# Side-chain swaps in a nanobody directed at alanine–tRNA ligase

The target is alanine–tRNA ligase from Candidatus Bathyarchaeota, possibly a single domain of the enzyme.

Target sequence: MIQTANEAIKQNESTVTIFFGSNKKIANIVVMAGNTAVKKGVNAVEIVKKVAPIIGGGGGGKINFAQGGGPKPQNLQEAIRKAKELIKIQLEK

Starting nanobody, numbered sequentially along the chain: QVQLVESGGGSVQAGGSLRLSCAASGTTIRTKDIGWFRQAPGKEREGVAALEPSFNIMYYADSVKGRFTVSLDNAKNTVYLQMNSLKPEDTALYYCAAVEETDYLSIEAGDFDYWGQGTQVTVSA

Modelled complex:
């Protein structure tokens, strides 16, 4: 999962990659951002901190890399929706 | 007149690898949400992986994360599912699906409008 995100960032420094995963008991999120994406306003830790509570948990990280998770996988679609919304807001100028 | 054609399925022993392809025509696949699904005999169809190419948003079911990788070749208008470290539990009919991009990442089967006919993957012990 993280390895695939790093490959995408190496291929395009403007790239933001968000991984979601779940099983029956937990859901998780990983956000990675290339250097150019961060300069354009992307903030990975902000996304994770706002999204992880939706799946009932928390997370943290840095402006270019963050991860989180929680015990409410049933809320995963809502979490994905929020992440897409936040990314669009962060990239708007 | 969107068409999705899966290929690359087959039989393999546990621990092996297969690469599934989903060739698209009638659309530019990079502008769609893409999903890979599978259905084993006697089970409901389940989402395996999904990709939103515009923002590189990805989903992997926990049962396959670390083993399966979704990717896109824009020049060939083709999505791939690289499946490594295959297990007998991965035996299923695998489908590629697509839908117009929305404010969400589509990961549920009901979210998808376009489907391939499927390619069989069989993993023997």
């Amino acid at each position: 999962m993280i390895q695939t995100a790093n490959e995408a960032i190496k291929q395009n420094e403007s790239t933001v990659t968000i991984f979601f995963g779940s099983n029956k008991k937990i859901a998780n999120i990983v956000v990675m951002a290339g250097n150019t994406a961060v300069k354009k306003g992307v903030n990975a830790v902000e996304i994770v901190k706002k999204v992880a509570p939706i799946i009932g948990g928390g997370g943290g990280g840095k402006i270019n890399f963050a991860q989180g998770g929680g015990p409410k996988p049933q809320n995963l679609q809502e979490a994905i929706r929020k992440a897409k919304e936040l990314i669009k807001i962060q990239l708007e100028k | 007149q969107v068409q999705l054609v899966e290929s690359g399925g087959g039989s393999v022993q546990a621990g092996g690898s297969l690469r599934l392809s989903c060739a698209a025509s009638g659309t530019t696949i990079r502008t769609k949400d893409i999903g890979w699904f599978r259905q084993a005999p006697g089970k409901e169809r389940e989402g395996v992986a999904a990709l939103e190419p515009s923002f590189n948003i990805m989903y992997y079911a926990d049962s396959v994360k670390g083993r399966f990788t979704v990717s896109l070749d824009n020049a060939k208008n083709t999505v791939y599912l690289q499946m490594n470290s295959l297990k007998p539990e991965d035996t299923a009919l695998y489908y590629c699906a697509a839908v117009e991009e929305t404010d969400y990442l589509s990961i549920e089967a009901g979210d998808f409008d376009y489907w391939g006919q499927g390619t069989q993957v069989t993993v023997s012990a």

All structures and binding outcomes here are computed predictions, untested by experiment.

## Asparagine 56 to glycine and methionine 58 to valine

Versus the starting design, the first parent, swapping asparagine 56 to glycine and methionine 58 to valine is predicted to weaken binding. In the parent, these CDR2 residues lie along a target strand. Asn56 hydrogen-bonds to the target's Thr17 and pairs its backbone with Ile18, while Met58 pairs with Ile18 and Phe20 and rests against Phe19. The variant has no reliable pose, so the effects of the swaps cannot be separated.

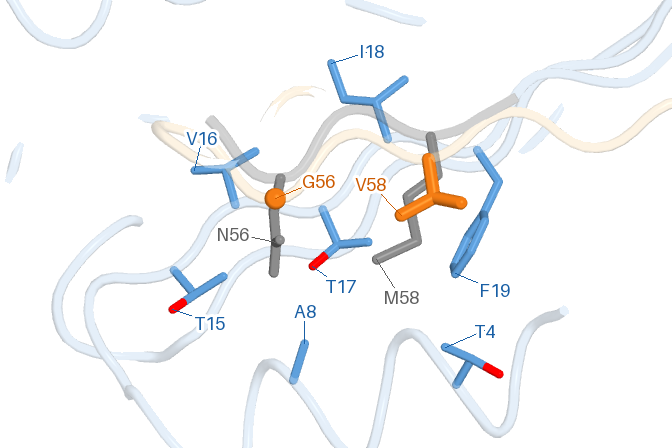
Asparagine 56 to glycine and methionine 58 to valine, overlaid on the parent's pose, with old side chains gray, new ones orange and target residues, including Thr17, Ile18 and Phe19, blue. Dashes in these pictures mark polar contacts in a single prediction; the text follows the consensus of the predictions, so the two can differ.

## Aspartate 33 to glutamate and leucine 105 to isoleucine

In the model, swapping aspartate 33 to glutamate and leucine 105 to isoleucine renders the binder less sticky. Asp33 in CDR1 has no stable contact in the parent, whereas Leu105 in CDR3 meets the target's helix, touching Ile80 and hydrogen-bonding through its backbone to Gln77. Both swaps are conservative, yet the variant cannot be placed with confidence, and the cause remains open.

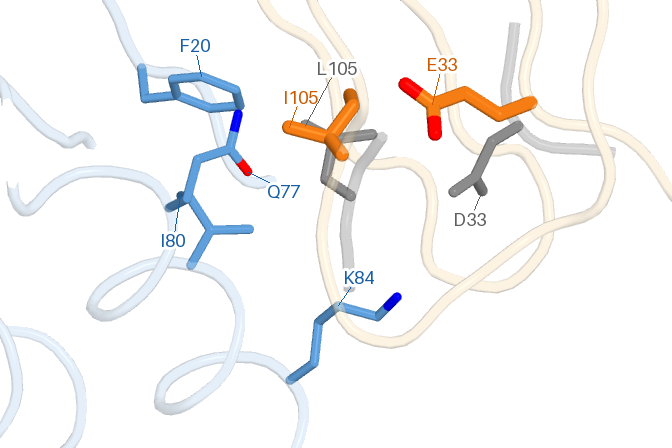
Aspartate 33 to glutamate and leucine 105 to isoleucine, with the target's Phe20, Gln77, Ile80 and Lys84.

## Threonine 102 to aspartate and tyrosine 104 to valine

Predicted affinity increases after swapping threonine 102 to aspartate and tyrosine 104 to valine in CDR3. Asp102 keeps the backbone hydrogen bond to the target's Lys84. Val104 gives up tyrosine's backbone bond to that lysine, but still touches Arg81 and now reaches Gln77.

Elsewhere, the binder's Leu105 loses its bond to Gln77, while its Glu52 and Glu101 gain salt bridges to Lys84. A more acidic, less bulky loop may suit this positively charged helix, although neither swap is tested alone. The variant becomes the parent.

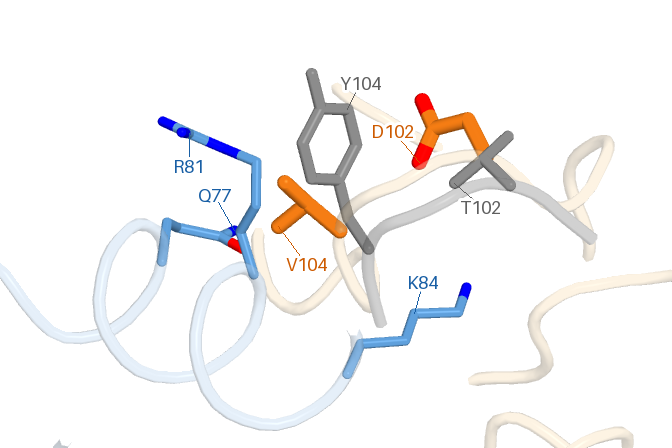
Threonine 102 to aspartate and tyrosine 104 to valine, with the target's Gln77, Arg81 and Lys84.

## Aspartate 102 to serine and leucine 105 to phenylalanine

In short, swapping aspartate 102 to serine and leucine 105 to phenylalanine is expected to worsen binding. Ser102 retains the backbone bond to the target's Lys84. Where leucine only grazes the helix, Phe105 lies against Ile80 and bonds through its backbone to Gln77. However, the binder's Glu101 loses its salt bridge and Val104 leaves Arg81, which may outweigh the added contact.

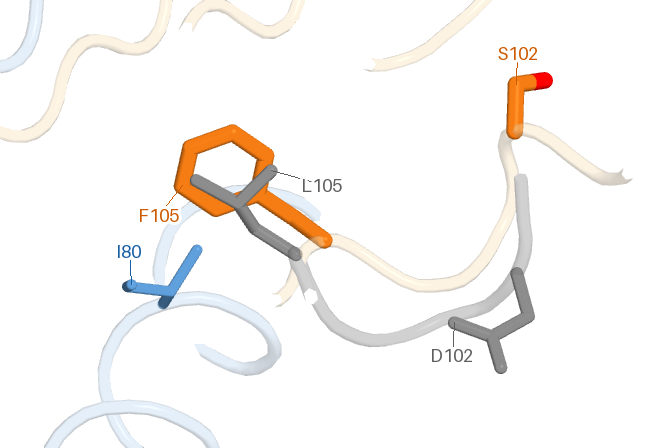
Aspartate 102 to serine and leucine 105 to phenylalanine, with the target's Ile80.

## Glutamate 101 to tryptophan

The calculations indicate that swapping glutamate 101 to tryptophan disfavors complex formation. A large neutral ring replaces the carboxylate that pairs with the target's Lys84, and no dependable pose emerges. Either the lost charge or the added bulk could be responsible.

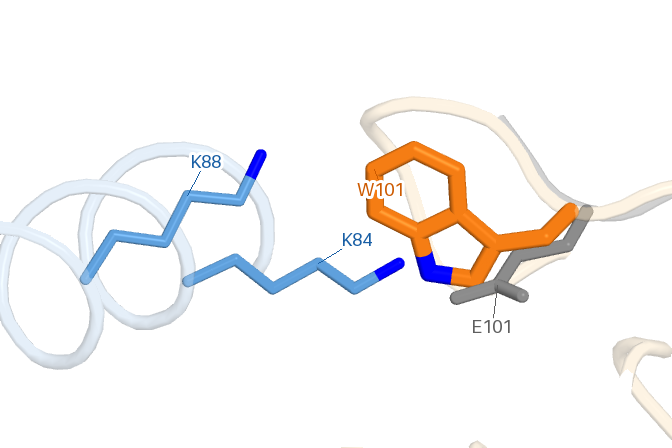
Glutamate 101 to tryptophan, with the target's Lys84 and Lys88.

## Phenylalanine 55 to leucine

The predicted binding call for phenylalanine 55 to leucine is a large gain. Phe55 in CDR2 rests on the target's Lys84, Ile87 and Lys88. Leucine stays against the lysines, whose long aliphatic stems offer a nonpolar surface, but releases Ile87.

The pose also shifts. The binder's Ile57 moves from Phe20 to Ile87, and its Asp33 gains a salt bridge to Lys84. CDR2 slides along the target strand, so that Asn56 loses its bond to Thr17 and pairs with Val16 instead of Ile18. The smaller side chain plausibly permits a better seating of the whole loop. This variant is the new parent.

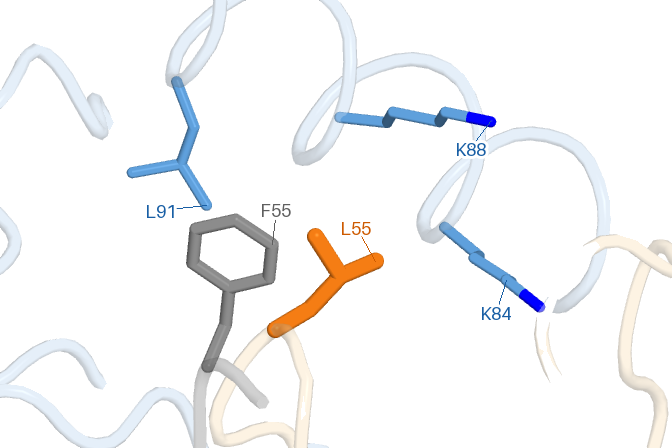
Phenylalanine 55 to leucine, with the old binder overlaid on the new pose beside the target's Lys84, Lys88 and Leu91.

## Glutamate 52 to leucine and leucine 55 to valine

Versus the parent, the variant swapping glutamate 52 to leucine and leucine 55 to valine is predicted to bind far worse. Together these CDR2 swaps remove a salt-bridge partner of the target's Lys84 and shorten the side chain covering Lys84 and Lys88. No credible pose is found, and either change could contribute.

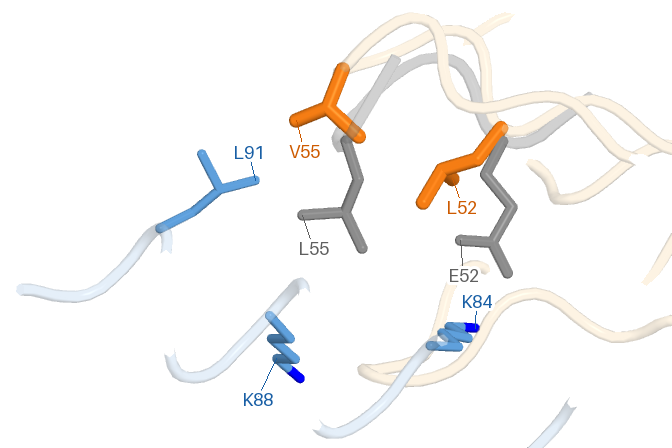
Glutamate 52 to leucine and leucine 55 to valine, overlaid on the parent's pose beside the target's Lys84, Lys88 and Leu91.

## Glutamate 52 to tyrosine and methionine 58 to glutamate

Swapping glutamate 52 to tyrosine and methionine 58 to glutamate makes the modelled binder much less sticky. Tyr52 still touches the target's Lys84 but cannot form the salt bridge. Glu58 preserves methionine's contact with Thr15 and its backbone pairing with Val16 and Ile18. The missing salt bridge is the visible difference, though placing a charge against the strand may carry its own cost.

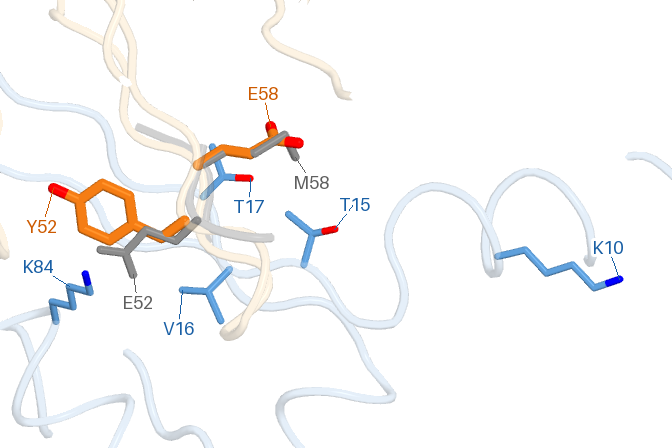
Glutamate 52 to tyrosine and methionine 58 to glutamate, with the target's Thr15, Val16, Thr17 and Lys84.

## Tyrosine 59 to glutamate and leucine 105 to phenylalanine

Computed affinity decreases sharply after swapping tyrosine 59 to glutamate and leucine 105 to phenylalanine. In the parent, Tyr59 in CDR2 spans the target's Ile18 and Ile80, linking strand and helix, while Leu105 now rests on Lys84. The variant's pose is unresolved. A carboxylate between isoleucines would be costly to strip of water, but Phe105 also appears in an earlier unfavorable pair and may share the responsibility.

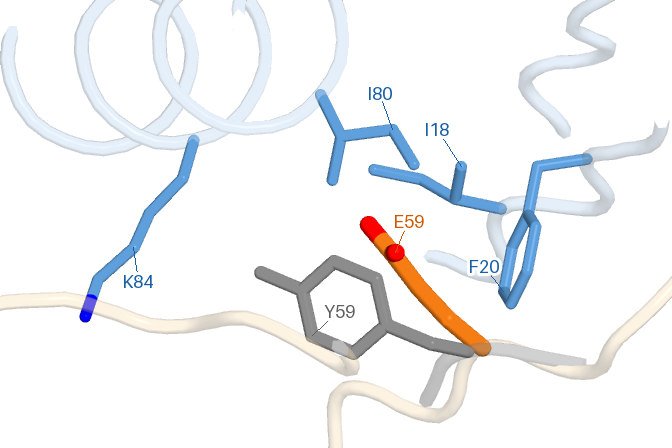
Tyrosine 59 to glutamate, overlaid on the parent's pose beside the target's Ile18, Phe20, Ile80 and Lys84.

## Leucine 55 to alanine

For leucine 55 to alanine, the short answer is a predicted weakening of binding. Alanine still touches the target's Lys88 but no longer reaches Lys84, and a new salt bridge from the binder's Glu52 to Lys88 apparently does not compensate. Since leucine also outperforms phenylalanine in the model, this position seems to favor an intermediate size.

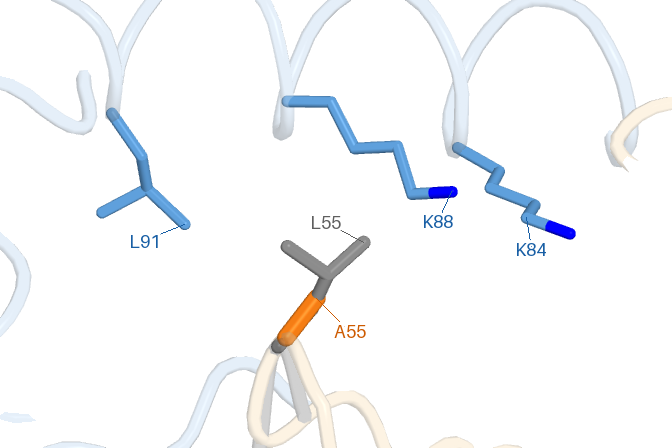
Leucine 55 to alanine, with the target's Lys84, Lys88 and Leu91.

## Glutamate 52 to proline and aspartate 103 to asparagine

According to the calculations, swapping glutamate 52 to proline and aspartate 103 to asparagine strongly disfavors the complex. Glu52 forms a salt bridge with the target's Lys84, which Asp103 in CDR3 only brushes. The variant lacks both charges and finds no convincing pose, and proline may also distort CDR2. Every replacement of Glu52 accompanies a large predicted loss, though always alongside another swap.

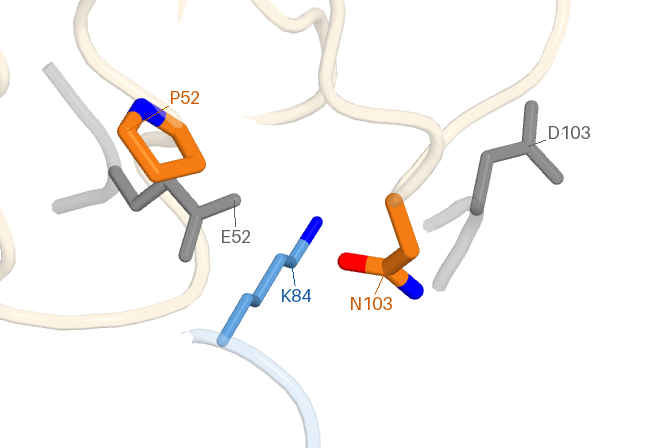
Glutamate 52 to proline and aspartate 103 to asparagine, with the target's Lys84.

## Asparagine 56 to leucine

The computed verdict on asparagine 56 to leucine is a large loss of binding. Asn56 touches the target's Thr15 and pairs with Val16, whereas Leu56 reaches Ala8 and pairs with Ile18. The binder's Met58 returns to Phe19 and Phe20, Ile57 leaves Ile87, and Asp33 loses its salt bridge to Lys84. The hydrophobic side chain thus appears to draw CDR2 back into its earlier, less favorable strand register.

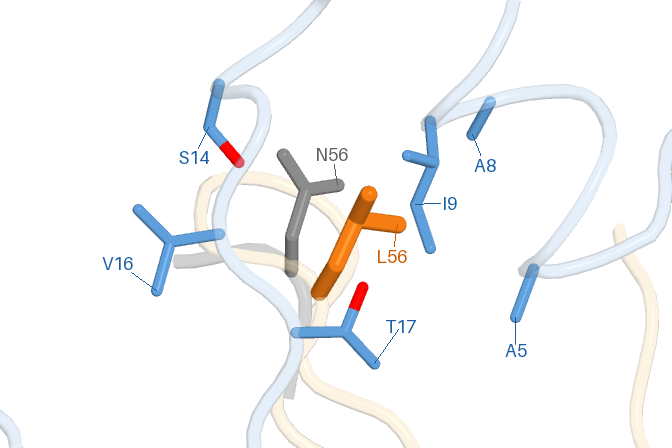
Asparagine 56 to leucine, with the old binder overlaid on the new pose beside the target's Ala8, Val16 and Thr17.

## Methionine 58 to valine and isoleucine 107 to valine

Versus the parent, the variant swapping methionine 58 to valine and isoleucine 107 to valine is expected to bind better. The pose shifts, but Val58 keeps its backbone pairing with the target's Val16 and Ile18, and touches Thr17 as well as Thr15. Val107 in CDR3 preserves isoleucine's contact with Phe20 and backbone bond to Gln77.

Beta-branched valine suits strand geometry, which may help at position 58, although neither swap is isolated. The unfavorable first round also includes Val58, but with a different companion swap and a parent in the earlier register. Both valines are carried forward.

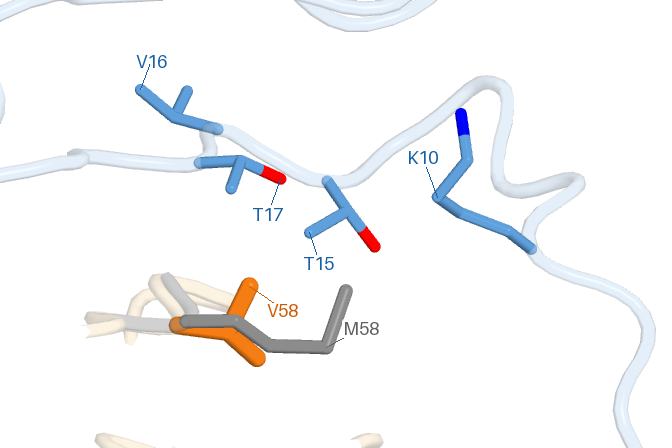
Methionine 58 to valine, with the target's Thr15, Val16 and Thr17.

## Glutamate 108 to aspartate

Swapping glutamate 108 to aspartate leaves the modelled binder about as sticky as before. The shorter CDR3 acid keeps the salt bridge to the target's Arg81, along with the packing and backbone bond at Gln77. Side-chain length seems to matter little here, and the parent stands.

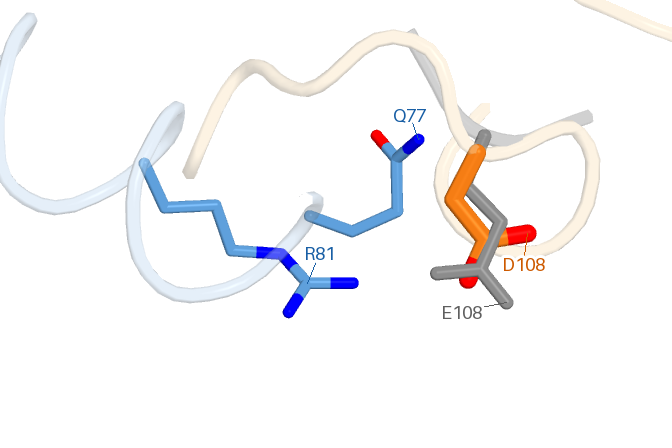
Glutamate 108 to aspartate, with the target's Gln77 and Arg81.

## Glutamate 108 to tyrosine

Predicted affinity is roughly maintained after swapping glutamate 108 to tyrosine. Tyrosine lies against the target's Gln77 but forfeits both the backbone bond and the salt bridge to Arg81. The contacts do not explain this tolerance, but the charge appears dispensable. The parent is again retained.

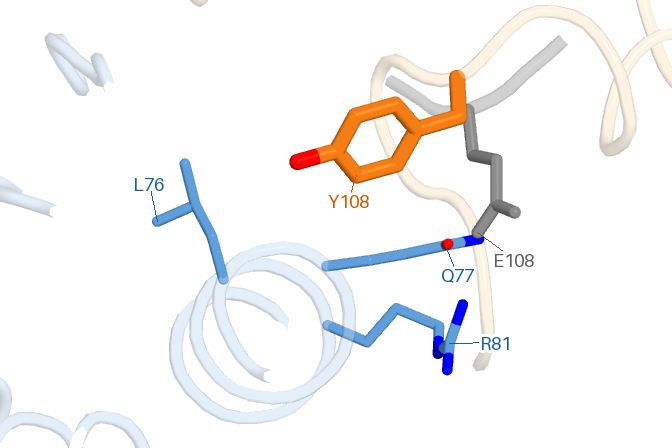
Glutamate 108 to tyrosine, with the target's Leu76, Gln77 and Arg81.

## Leucine 105 to threonine and glutamate 108 to aspartate

In brief, swapping leucine 105 to threonine and glutamate 108 to aspartate is predicted to improve binding. Thr105 touches the target's Lys84 as leucine does, and Asp108 keeps its contacts with Gln77 and Arg81. Because Asp108 alone is roughly neutral on the same parent, the predicted gain probably comes from threonine or from the combination. The contacts show no cause, though a small polar residue may sit more comfortably beside the charged lysine. The variant becomes the parent.

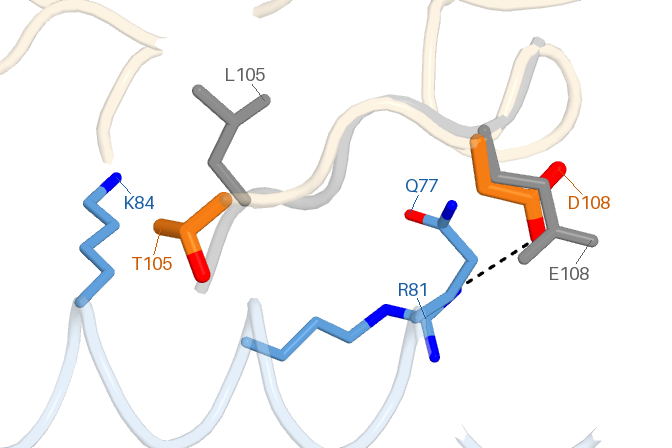
Leucine 105 to threonine and glutamate 108 to aspartate, with the target's Gln77, Arg81 and Lys84.

## Asparagine 56 to glycine

The calculations find asparagine 56 to glycine roughly neutral toward complex formation. Glycine loses asparagine's contact with the target's Ser14 but keeps the backbone pairing with Val16. In this register the position seems to contribute mainly through its backbone, so removing the side chain costs little, whereas leucine disturbs the pairing. The parent keeps Asn56.

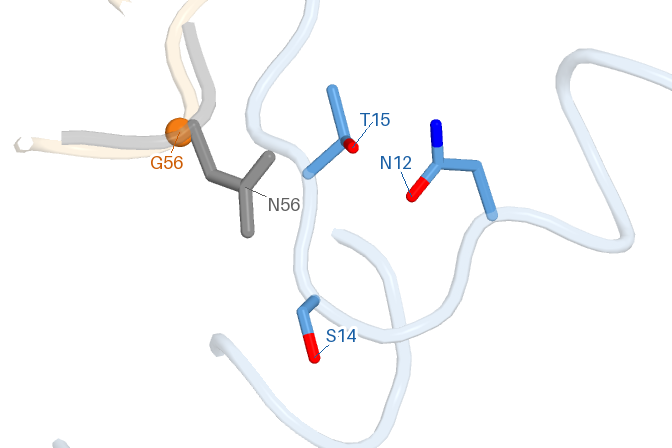
Asparagine 56 to glycine, with the target's Asn12, Ser14 and Thr15.

## The resulting design

The best design carries Leu55, Val58, Asp102, Val104, Thr105, Val107 and Asp108. Its interface is modelled with confidence, and it is predicted to bind far better than the starting nanobody.

Final sequence: QVQLVESGGGSVQAGGSLRLSCAASGTTIRTKDIGWFRQAPGKEREGVAALEPSLNIVYYADSVKGRFTVSLDNAKNTVYLQMNSLKPEDTALYYCAAVEEDDVTSVDAGDFDYWGQGTQVTVSA

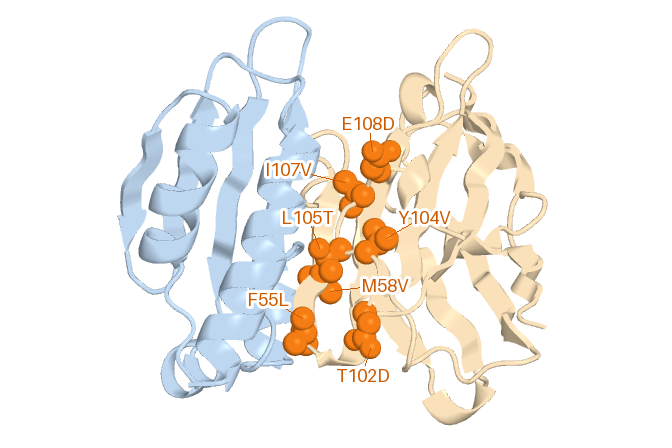
The whole final complex, with the target pale blue, the binder pale orange and side chains that differ from the start as orange spheres.

## What the target asks of a binder

The predictions favor a binder that pairs with the target's strand while engaging the neighboring helix. Along the strand, the binder's Asn56, Val58, Tyr60 and Asp62 make backbone bonds spanning the target's Val16 to Phe20. Valine fits position 58, and position 56 accepts asparagine or glycine. Nonpolar contact comes from the binder's Ile57 and Tyr59, which cover the target's Ile18, Ile80 and Ile87, and from Val107 against Phe20.

On the helix, the target's Lys84 is the focus. The favored arrangement offers it acids at binder positions 33 and 52, a medium-sized aliphatic residue such as leucine at 55, and a small polar threonine at 105. The binder's Asp108 and Asp111 pair with the target's Arg81, although position 108 also tolerates glutamate or tyrosine. Asp102 and Val104 enter with a predicted gain but have no steady contact in the final pose.

Single swaps argue against phenylalanine or alanine at binder position 55, leucine at 56 and, in the earlier pose, tryptophan at 101. Paired swaps suggest, less firmly, avoiding the loss of Glu52, a charge at 59 and phenylalanine at 105. Overall, the predictions favor side chains that preserve the strand pairing with Val16 and keep negative charge close to Lys84.